# An antibody Fv against an archaeal TATA-box-binding protein

A phenylalanine stands out from a loop of the target, with charged and polar residues along the loop and a largely hydrophobic strand surface beside it. The target is the TATA-box-binding protein of a Hadesarchaea archaeon, possibly just one domain of it.

Target sequence: MVVSVTYEGTKFNLEKLATIDGTRYDSENFPGVVYKSELPRAAFLIFSSGKMNCVGVKSIEDAKLAIKRLTRKLRPAW

Starting Fv: VH: QVQLVQSGAEVKKPGSSVKVSCKASGGTFSRNEFSWVRQAPGQGLEWMGSIIIRYDKTNYAQKFQGRVTITADESTSTAYMELSSLRSEDTAVYYCARSFFNWLLHWGQGTLVTVSS VL: DIQMTQSPSSVSASVGDRVTITCRASQGDLVFFNWYQQKPGKAPKLLIYAQSELYSGVPSRFSGSGSGTDFTLTISSLQPEDFATYYCQQNKPPVTFGQGTKVEIK

Backbone model:
Amino acid sequence: MVVSVTYEGTKFNLEKLATIDGTRYDSENFPGVVYKSELPRAAFLIFSSGKMNCVGVKSIEDAKLAIKRLTRKLRPAW
Amino acid sequence: QVQLVQSGAEVKKPGSSVKVSCKASGGTFSRNEFSWVRQAPGQGLEWMGSIIIRYDKTNYAQKFQGRVTITADESTSTAYMELSSLRSEDTAVYYCARSFFNWLLHWGQGTLVTVSS
Amino acid sequence: DIQMTQSPSSVSASVGDRVTITCRASQGDLVFFNWYQQKPGKAPKLLIYAQSELYSGVPSRFSGSGSGTDFTLTISSLQPEDFATYYCQQNKPPVTFGQGTKVEIK
């Protein structure tokens, strides 16, 4: 399942985001951060524009939970 | 933009080895991940493995484990793929690609390796 | 390992046609799906990554969609330069590609 969310008017600081465990980022090579969640199992692709794509979730409820948990981790990077 | 230039075509005998080079320009070599993909004549794409240079971490497809070695030389900005114990079914075009999380972002021109007796 | 099955194997189409290529994965577990274009004698080029993201410099007539194990590449109005072979790919090691779909002039 793929869920896409965009936070209007919000920009992410990808360098700060990349300090979070489980992220993969290299601004020279790719414009987004990859983050892998274990509970629930999901993978995210996150752009500085505020867009994020969540893949691998089995239900909309799991997607909402994964996004909510990730959003909490992202708040310092806003 | 990153550019990738590969070594020239090679003709090899069965049982020998080939080492294909992939010289990168444009960007910071040590920050790169490189992937190697081959394509037999008239066939599809087959992933062989990758290297993340910063961590000196390699991953190999199980099919090639034990026969393939992927390395990088930072002083020459060059990635290498060596395939040993060559067989006729190893005849293919070998591509390097600059990748990130196995997205194959930029590709070299390819190197034809022909294995014939 | 995740097997990738493309359909159709070939498409005969005219300039201006809408072309749809599908890819099915044997498993839907935590993978990004990507699309590449390859012209004869040339290296592949990335078109679409992470199911639906258009890679830099790729014309907007290309789009990707899908969910679960089923993914689609669409060319909204085929141009002469779009006659090529298209491959889907999943990026979880071991990385695997679909068998390819050749788009030919009718």

Every complex here is modeled and every binding outcome is predicted from those models, with nothing measured. Numbering runs sequentially along each chain, not by an antibody scheme. Binder residues are marked VH or VL, and all others belong to the target.

At the start, CDR-H3 gathers around that phenylalanine, target F30, while CDR-H1 meets the polar loop and VL covers the strands. Each mutant is compared with the reference, the best design so far.

## VH N32Q

The VH N32Q variant shows essentially unchanged predicted binding. In CDR-H1, the asparagine hydrogen-bonds to target N29, whereas the longer glutamine only grazes it. Backbone hydrogen bonds linking N29 with VH R31 and VH R98 also go, so these polar contacts appear dispensable. The reference stays.

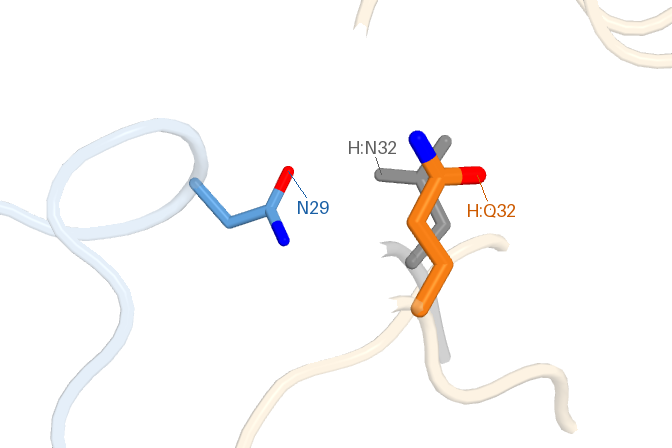
VH N32Q beside target N29, with the old side chain gray, the new one orange and target residues blue. Only one of the repeated predictions is pictured each time, with dashes for its possible hydrogen bonds; some don't hold up in repeat predictions, and the text doesn't count them.

## VH W103I

A quick pass on VH W103I suggests that it hurts predicted binding. This CDR-H3 tryptophan spans target F30, V34 and L45, but isoleucine reaches only F30. VH R31 also loses its salt bridge to target D26. A branched aliphatic side chain probably covers this patch less well than a flat ring. The mutation is dropped.

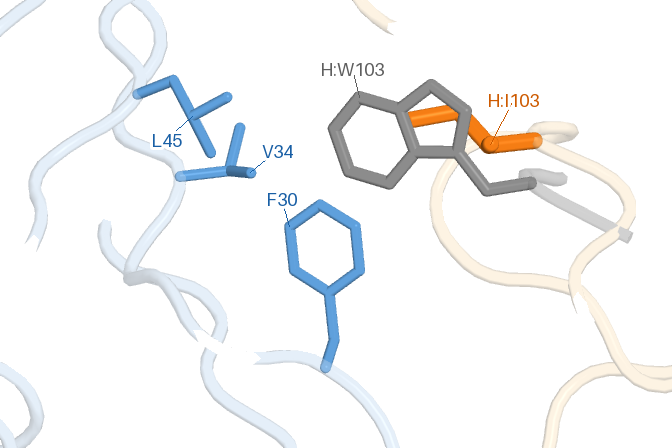
VH W103I with target F30, V34 and L45.

## VL F32E

Here VL F32E lowers predicted binding sharply. The CDR-L1 phenylalanine rests on target A43, L45 and V55, all nonpolar. The mutant yields no reliable pose, so its contacts cannot be read, but burying a carboxylate on that surface would plausibly be costly. Phenylalanine stays.

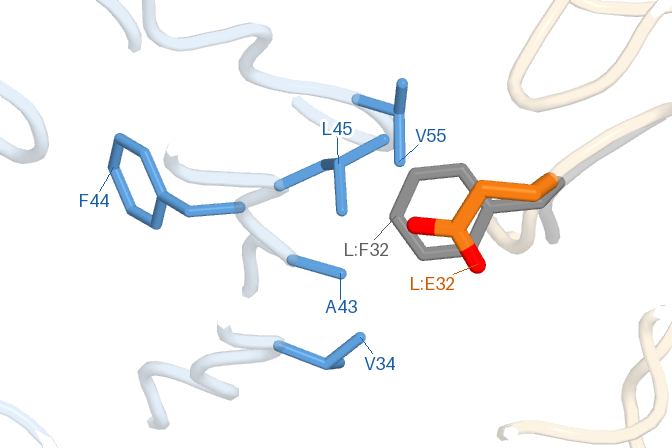
VL F32E laid onto the reference pose, with target V34, A43, F44, L45 and V55.

## VL E53W

The VL E53W variant shows reduced binding in the model. In CDR-L2, glutamate forms a salt bridge with target K51, hydrogen-bonds to N53 and lies against F47. Tryptophan touches K51 and N53 but makes neither polar bond and leaves F47. Added bulk seems a poor substitute for matched charge, and the reference is kept.

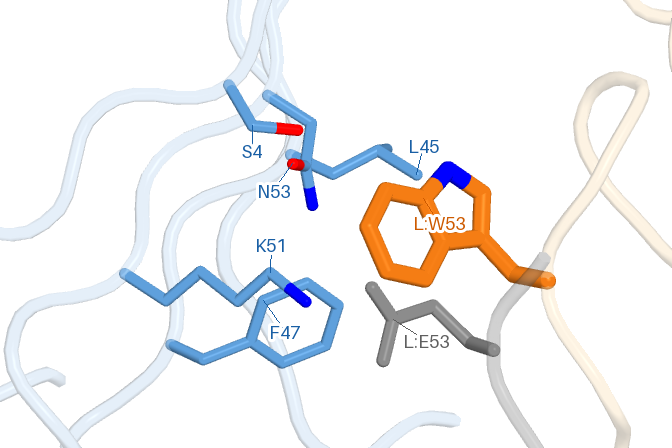
VL E53W with target S4, L45, F47, K51 and N53.

## VH F101L

At first look, VH F101L seems neutral for predicted binding. The CDR-H3 phenylalanine contacts target R24, V34 and K36, and leucine keeps R24 and V34. The salt bridge from VH E33 to R24 also disappears at no evident cost. A smaller hydrophobe apparently suffices, but the reference stands.

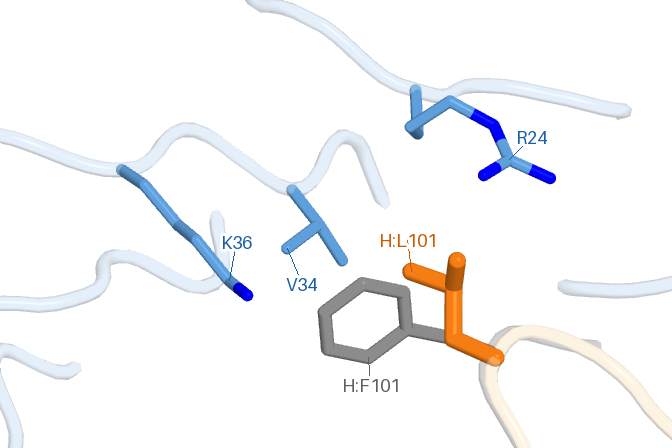
VH F101L with target R24, V34 and K36.

## VH F100I

Here VH F100I keeps predicted binding steady, although the pose shifts. The CDR-H3 ring lies along target R24, Y25, D26 and F30, while isoleucine sits against R24 and V34. VH T28 loses its hydrogen bonds to target E28, and VH R31 switches its salt bridge from target D26 to E15. The new contacts may offset the lost ones. The mutation is not kept.

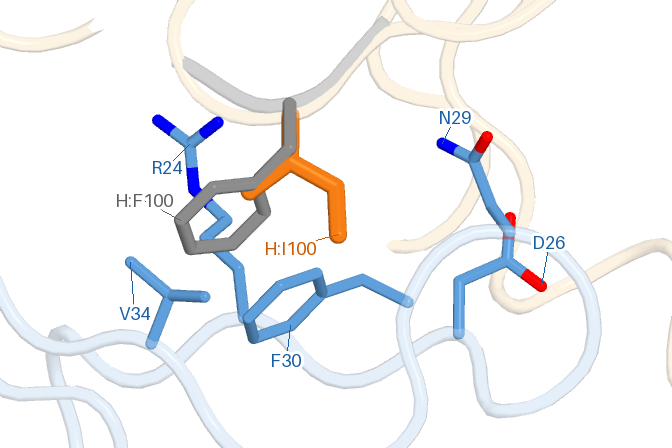
VH F100I with target R24, D26, N29, F30 and V34, the old binder laid onto the new pose.

## VL F32V

The VL F32V variant shows weaker predicted binding. Valine holds on to target V55 but falls short of A43 and L45. Together with the more damaging glutamate, this suggests that the CDR-L1 position needs size as well as nonpolar character. Phenylalanine remains.

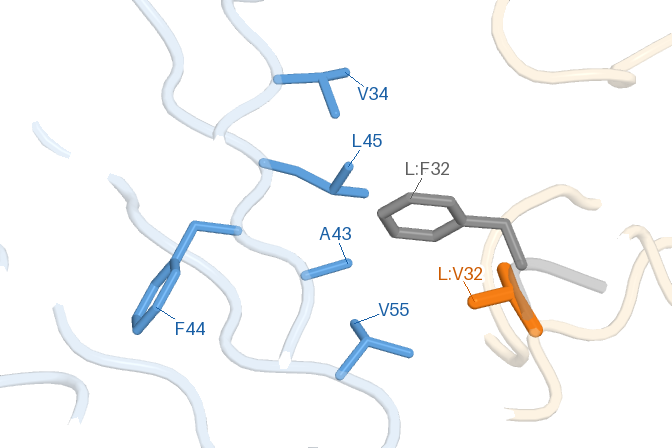
VL F32V with target V34, A43, F44, L45 and V55.

## VL A50L

A quick pass on VL A50L points to a large loss in predicted binding. The CDR-L2 alanine just brushes target L45. Leucine presses against it, but the pose moves and VH R31 loses contacts with target D26, E28 and N29. The gap is probably too tight for the larger side chain, so alanine stays.

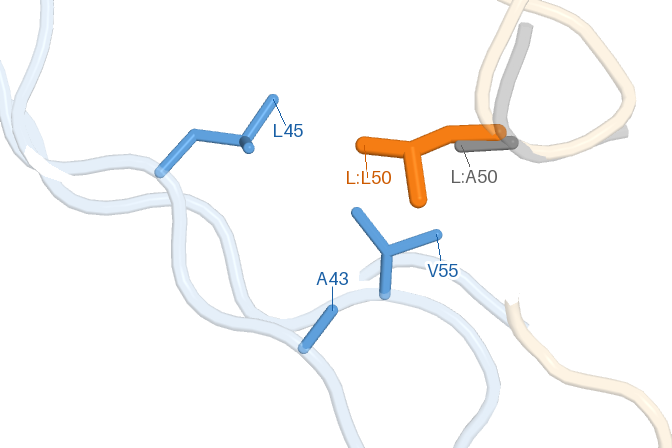
VL A50L with target A43, L45 and V55, the old binder laid onto the new pose.

## VL D29P

Here VL D29P lowers predicted binding. The CDR-L1 aspartate pairs with target R41, whereas proline only skims G56. VH F100 also slips off target Y25 and D26. The cost could come from the lost salt bridge or from proline's constraint on the loop, and this mutant cannot separate them. It is set aside.

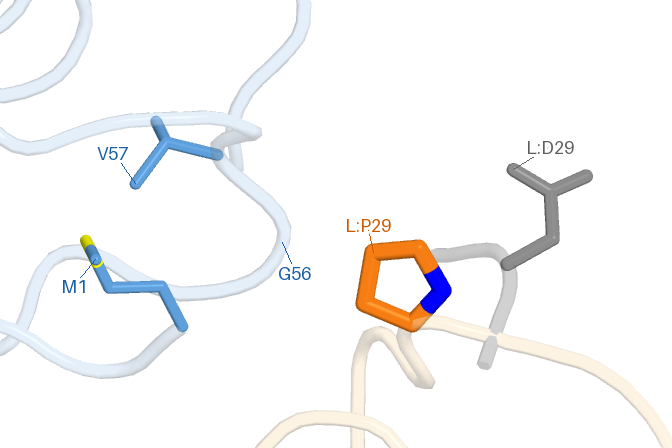
VL D29P with target M1, G56 and V57, the old binder laid onto the new pose.

## VL Y49L

The VL Y49L variant shows about the same predicted binding. This framework tyrosine touches target F30, L45 and F47, and leucine retains only F30. The ring's wider reach appears to add little. The reference is unchanged.

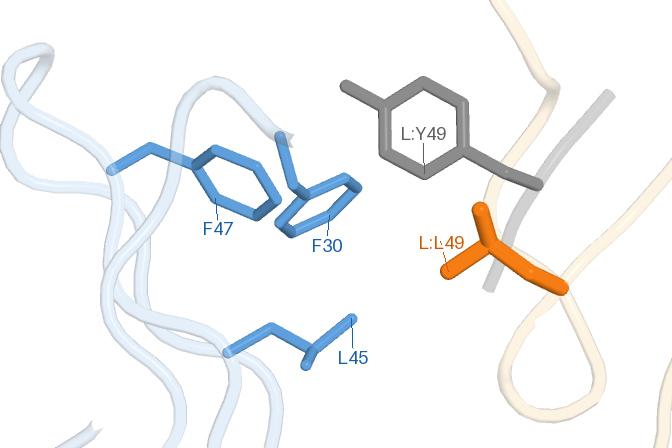
VL Y49L with target F30, L45 and F47.

## VL L30G

At first look, VL L30G seems to help predicted binding. The CDR-L1 leucine leans on target R41 and A42, while glycine makes only slight contact with V55 and G56. Lost packing does not explain a gain, but glycine's small size and flexibility may let the loop settle closer to the target. This mutant becomes the reference.

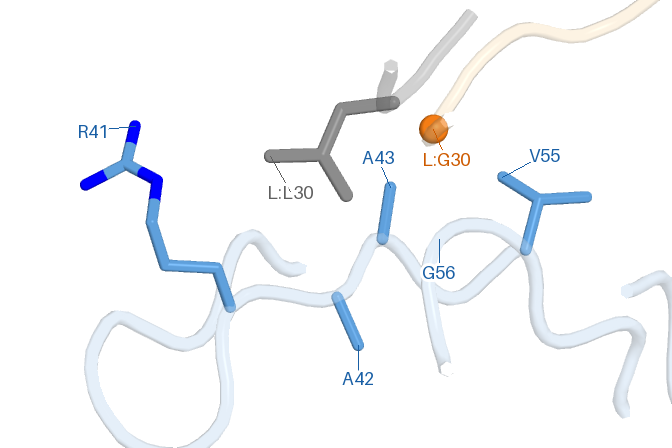
VL L30G with target R41, A42, A43, V55 and G56.

## VL S52I

Here VL S52I raises predicted binding. The CDR-L2 serine has no consistent partner, whereas isoleucine reaches target V2. The added hydrophobic contact with this strand is the likely benefit. VL L30G/S52I is now the reference.

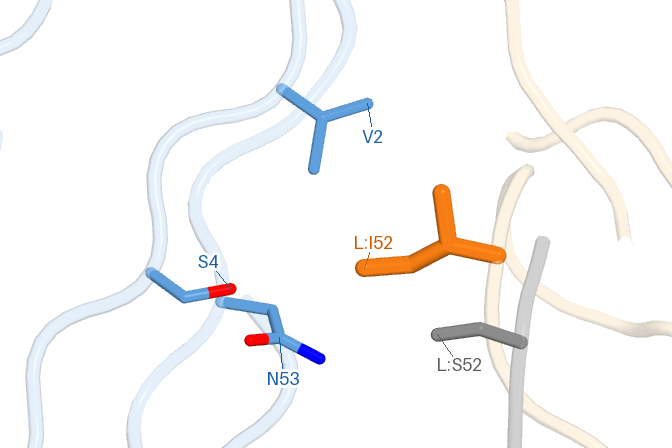
VL S52I with target V2, S4 and N53.

## VL G30Y

The VL G30Y variant shows greatly reduced predicted binding. In the current reference, the glycine backbone hydrogen-bonds to target K36 and to the backbone of G56. Tyrosine keeps the G56 bond, lies against K36, S37, R41 and A42, and hydrogen-bonds to E38. However, the K36 bond goes, as does the packing of VL D29 on R41. Since glycine also outperforms leucine, close backbone approach seems to matter more here than side-chain contact. Glycine stays.

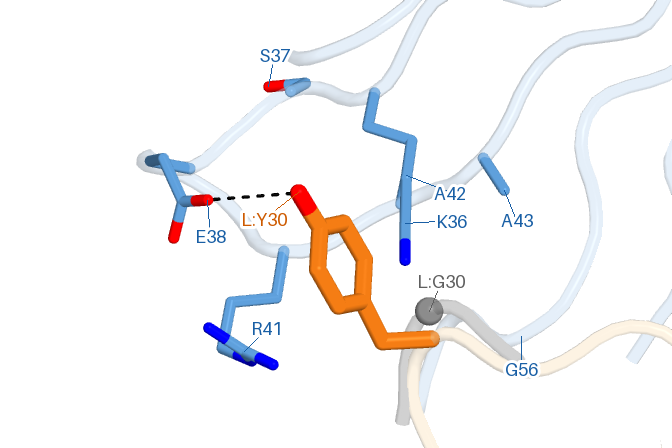
VL G30Y with target K36, S37, E38, R41, A42, A43 and G56.

## VL D29W

A quick pass on VL D29W finds little change in predicted binding. The aspartate now lies against target R41 and K58, forming a salt bridge with K58. Tryptophan gives up the charge pair but packs along R41, V57 and K58, which may compensate. Proline, tested in the earlier background, offered no such packing. The reference holds.

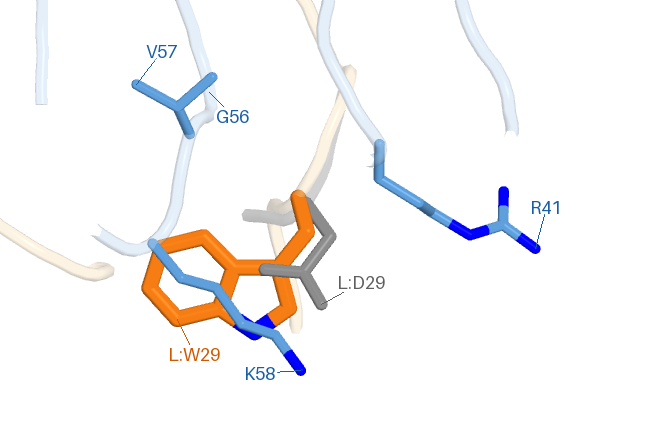
VL D29W with target R41, G56, V57 and K58.

## VH W103F

Here VH W103F keeps predicted binding level. In this reference the tryptophan contacts target F30 and V34, and phenylalanine keeps only F30. Isoleucine also kept F30 yet fared worse, so the contacts alone do not explain the difference. An aromatic partner for F30 may matter, though the backgrounds differ. Tryptophan is retained.

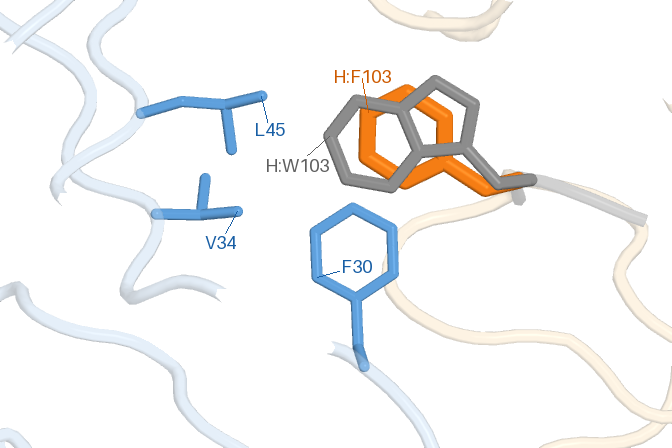
VH W103F with target F30, V34 and L45.

## VH F101Y

The VH F101Y variant shows no clear change in predicted binding. Tyrosine touches target R24, V34 and K36 just as phenylalanine does, with no evident gain from its hydroxyl. Like leucine, it is tolerated but not carried forward.

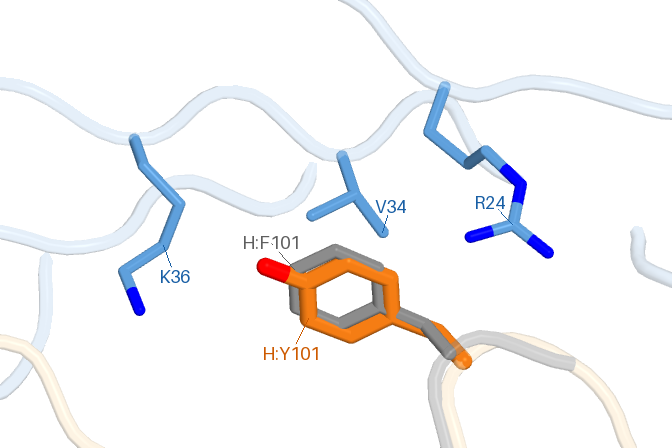
VH F101Y with target R24, V34 and K36.

## The best design

The best design is VL L30G/S52I, with VH unchanged. It is predicted to bind far better than the start, and its interface is modeled with confidence.

Final Fv: VH: QVQLVQSGAEVKKPGSSVKVSCKASGGTFSRNEFSWVRQAPGQGLEWMGSIIIRYDKTNYAQKFQGRVTITADESTSTAYMELSSLRSEDTAVYYCARSFFNWLLHWGQGTLVTVSS VL: DIQMTQSPSSVSASVGDRVTITCRASQGDGVFFNWYQQKPGKAPKLLIYAQIELYSGVPSRFSGSGSGTDFTLTISSLQPEDFATYYCQQNKPPVTFGQGTKVEIK

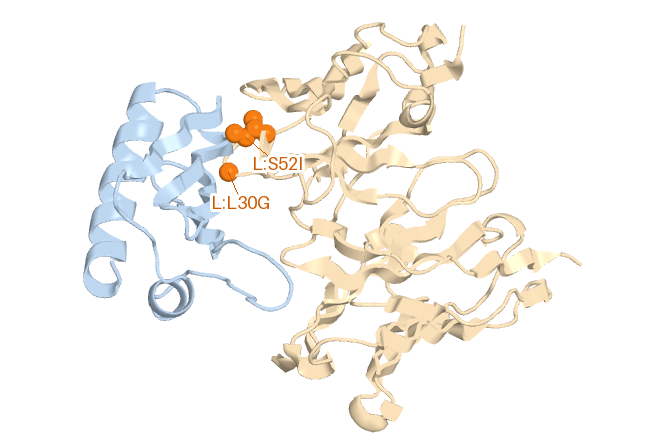
The final complex, with the target pale blue, the binder pale orange and the side chains that differ from the start as orange spheres.

## What the target wants

The predictions favor aromatic cover on the hydrophobic center: phenylalanine at VL 32 over target V34, A43, F44 and V55, and tryptophan or phenylalanine at VH 103 against target F30. Around that center, they favor a hydrophobe such as isoleucine at VL 52 for target V2, and glutamate at VL 53 for target K51 and N53.

Small residues are preferred where the fit appears tight: glycine at VL 30, whose backbone bonds to target K36 and G56, and alanine at VL 50. VH 32, VH 100, VH 101 and VL 49 tolerate the substitutions tried, and VL 29 accepts aspartate or tryptophan.

The models argue against an acidic or small residue at VL 32, isoleucine at VH 103, tryptophan at VL 53, proline at VL 29 and, especially, bulk at VL 30 or VL 50, even when it adds contacts.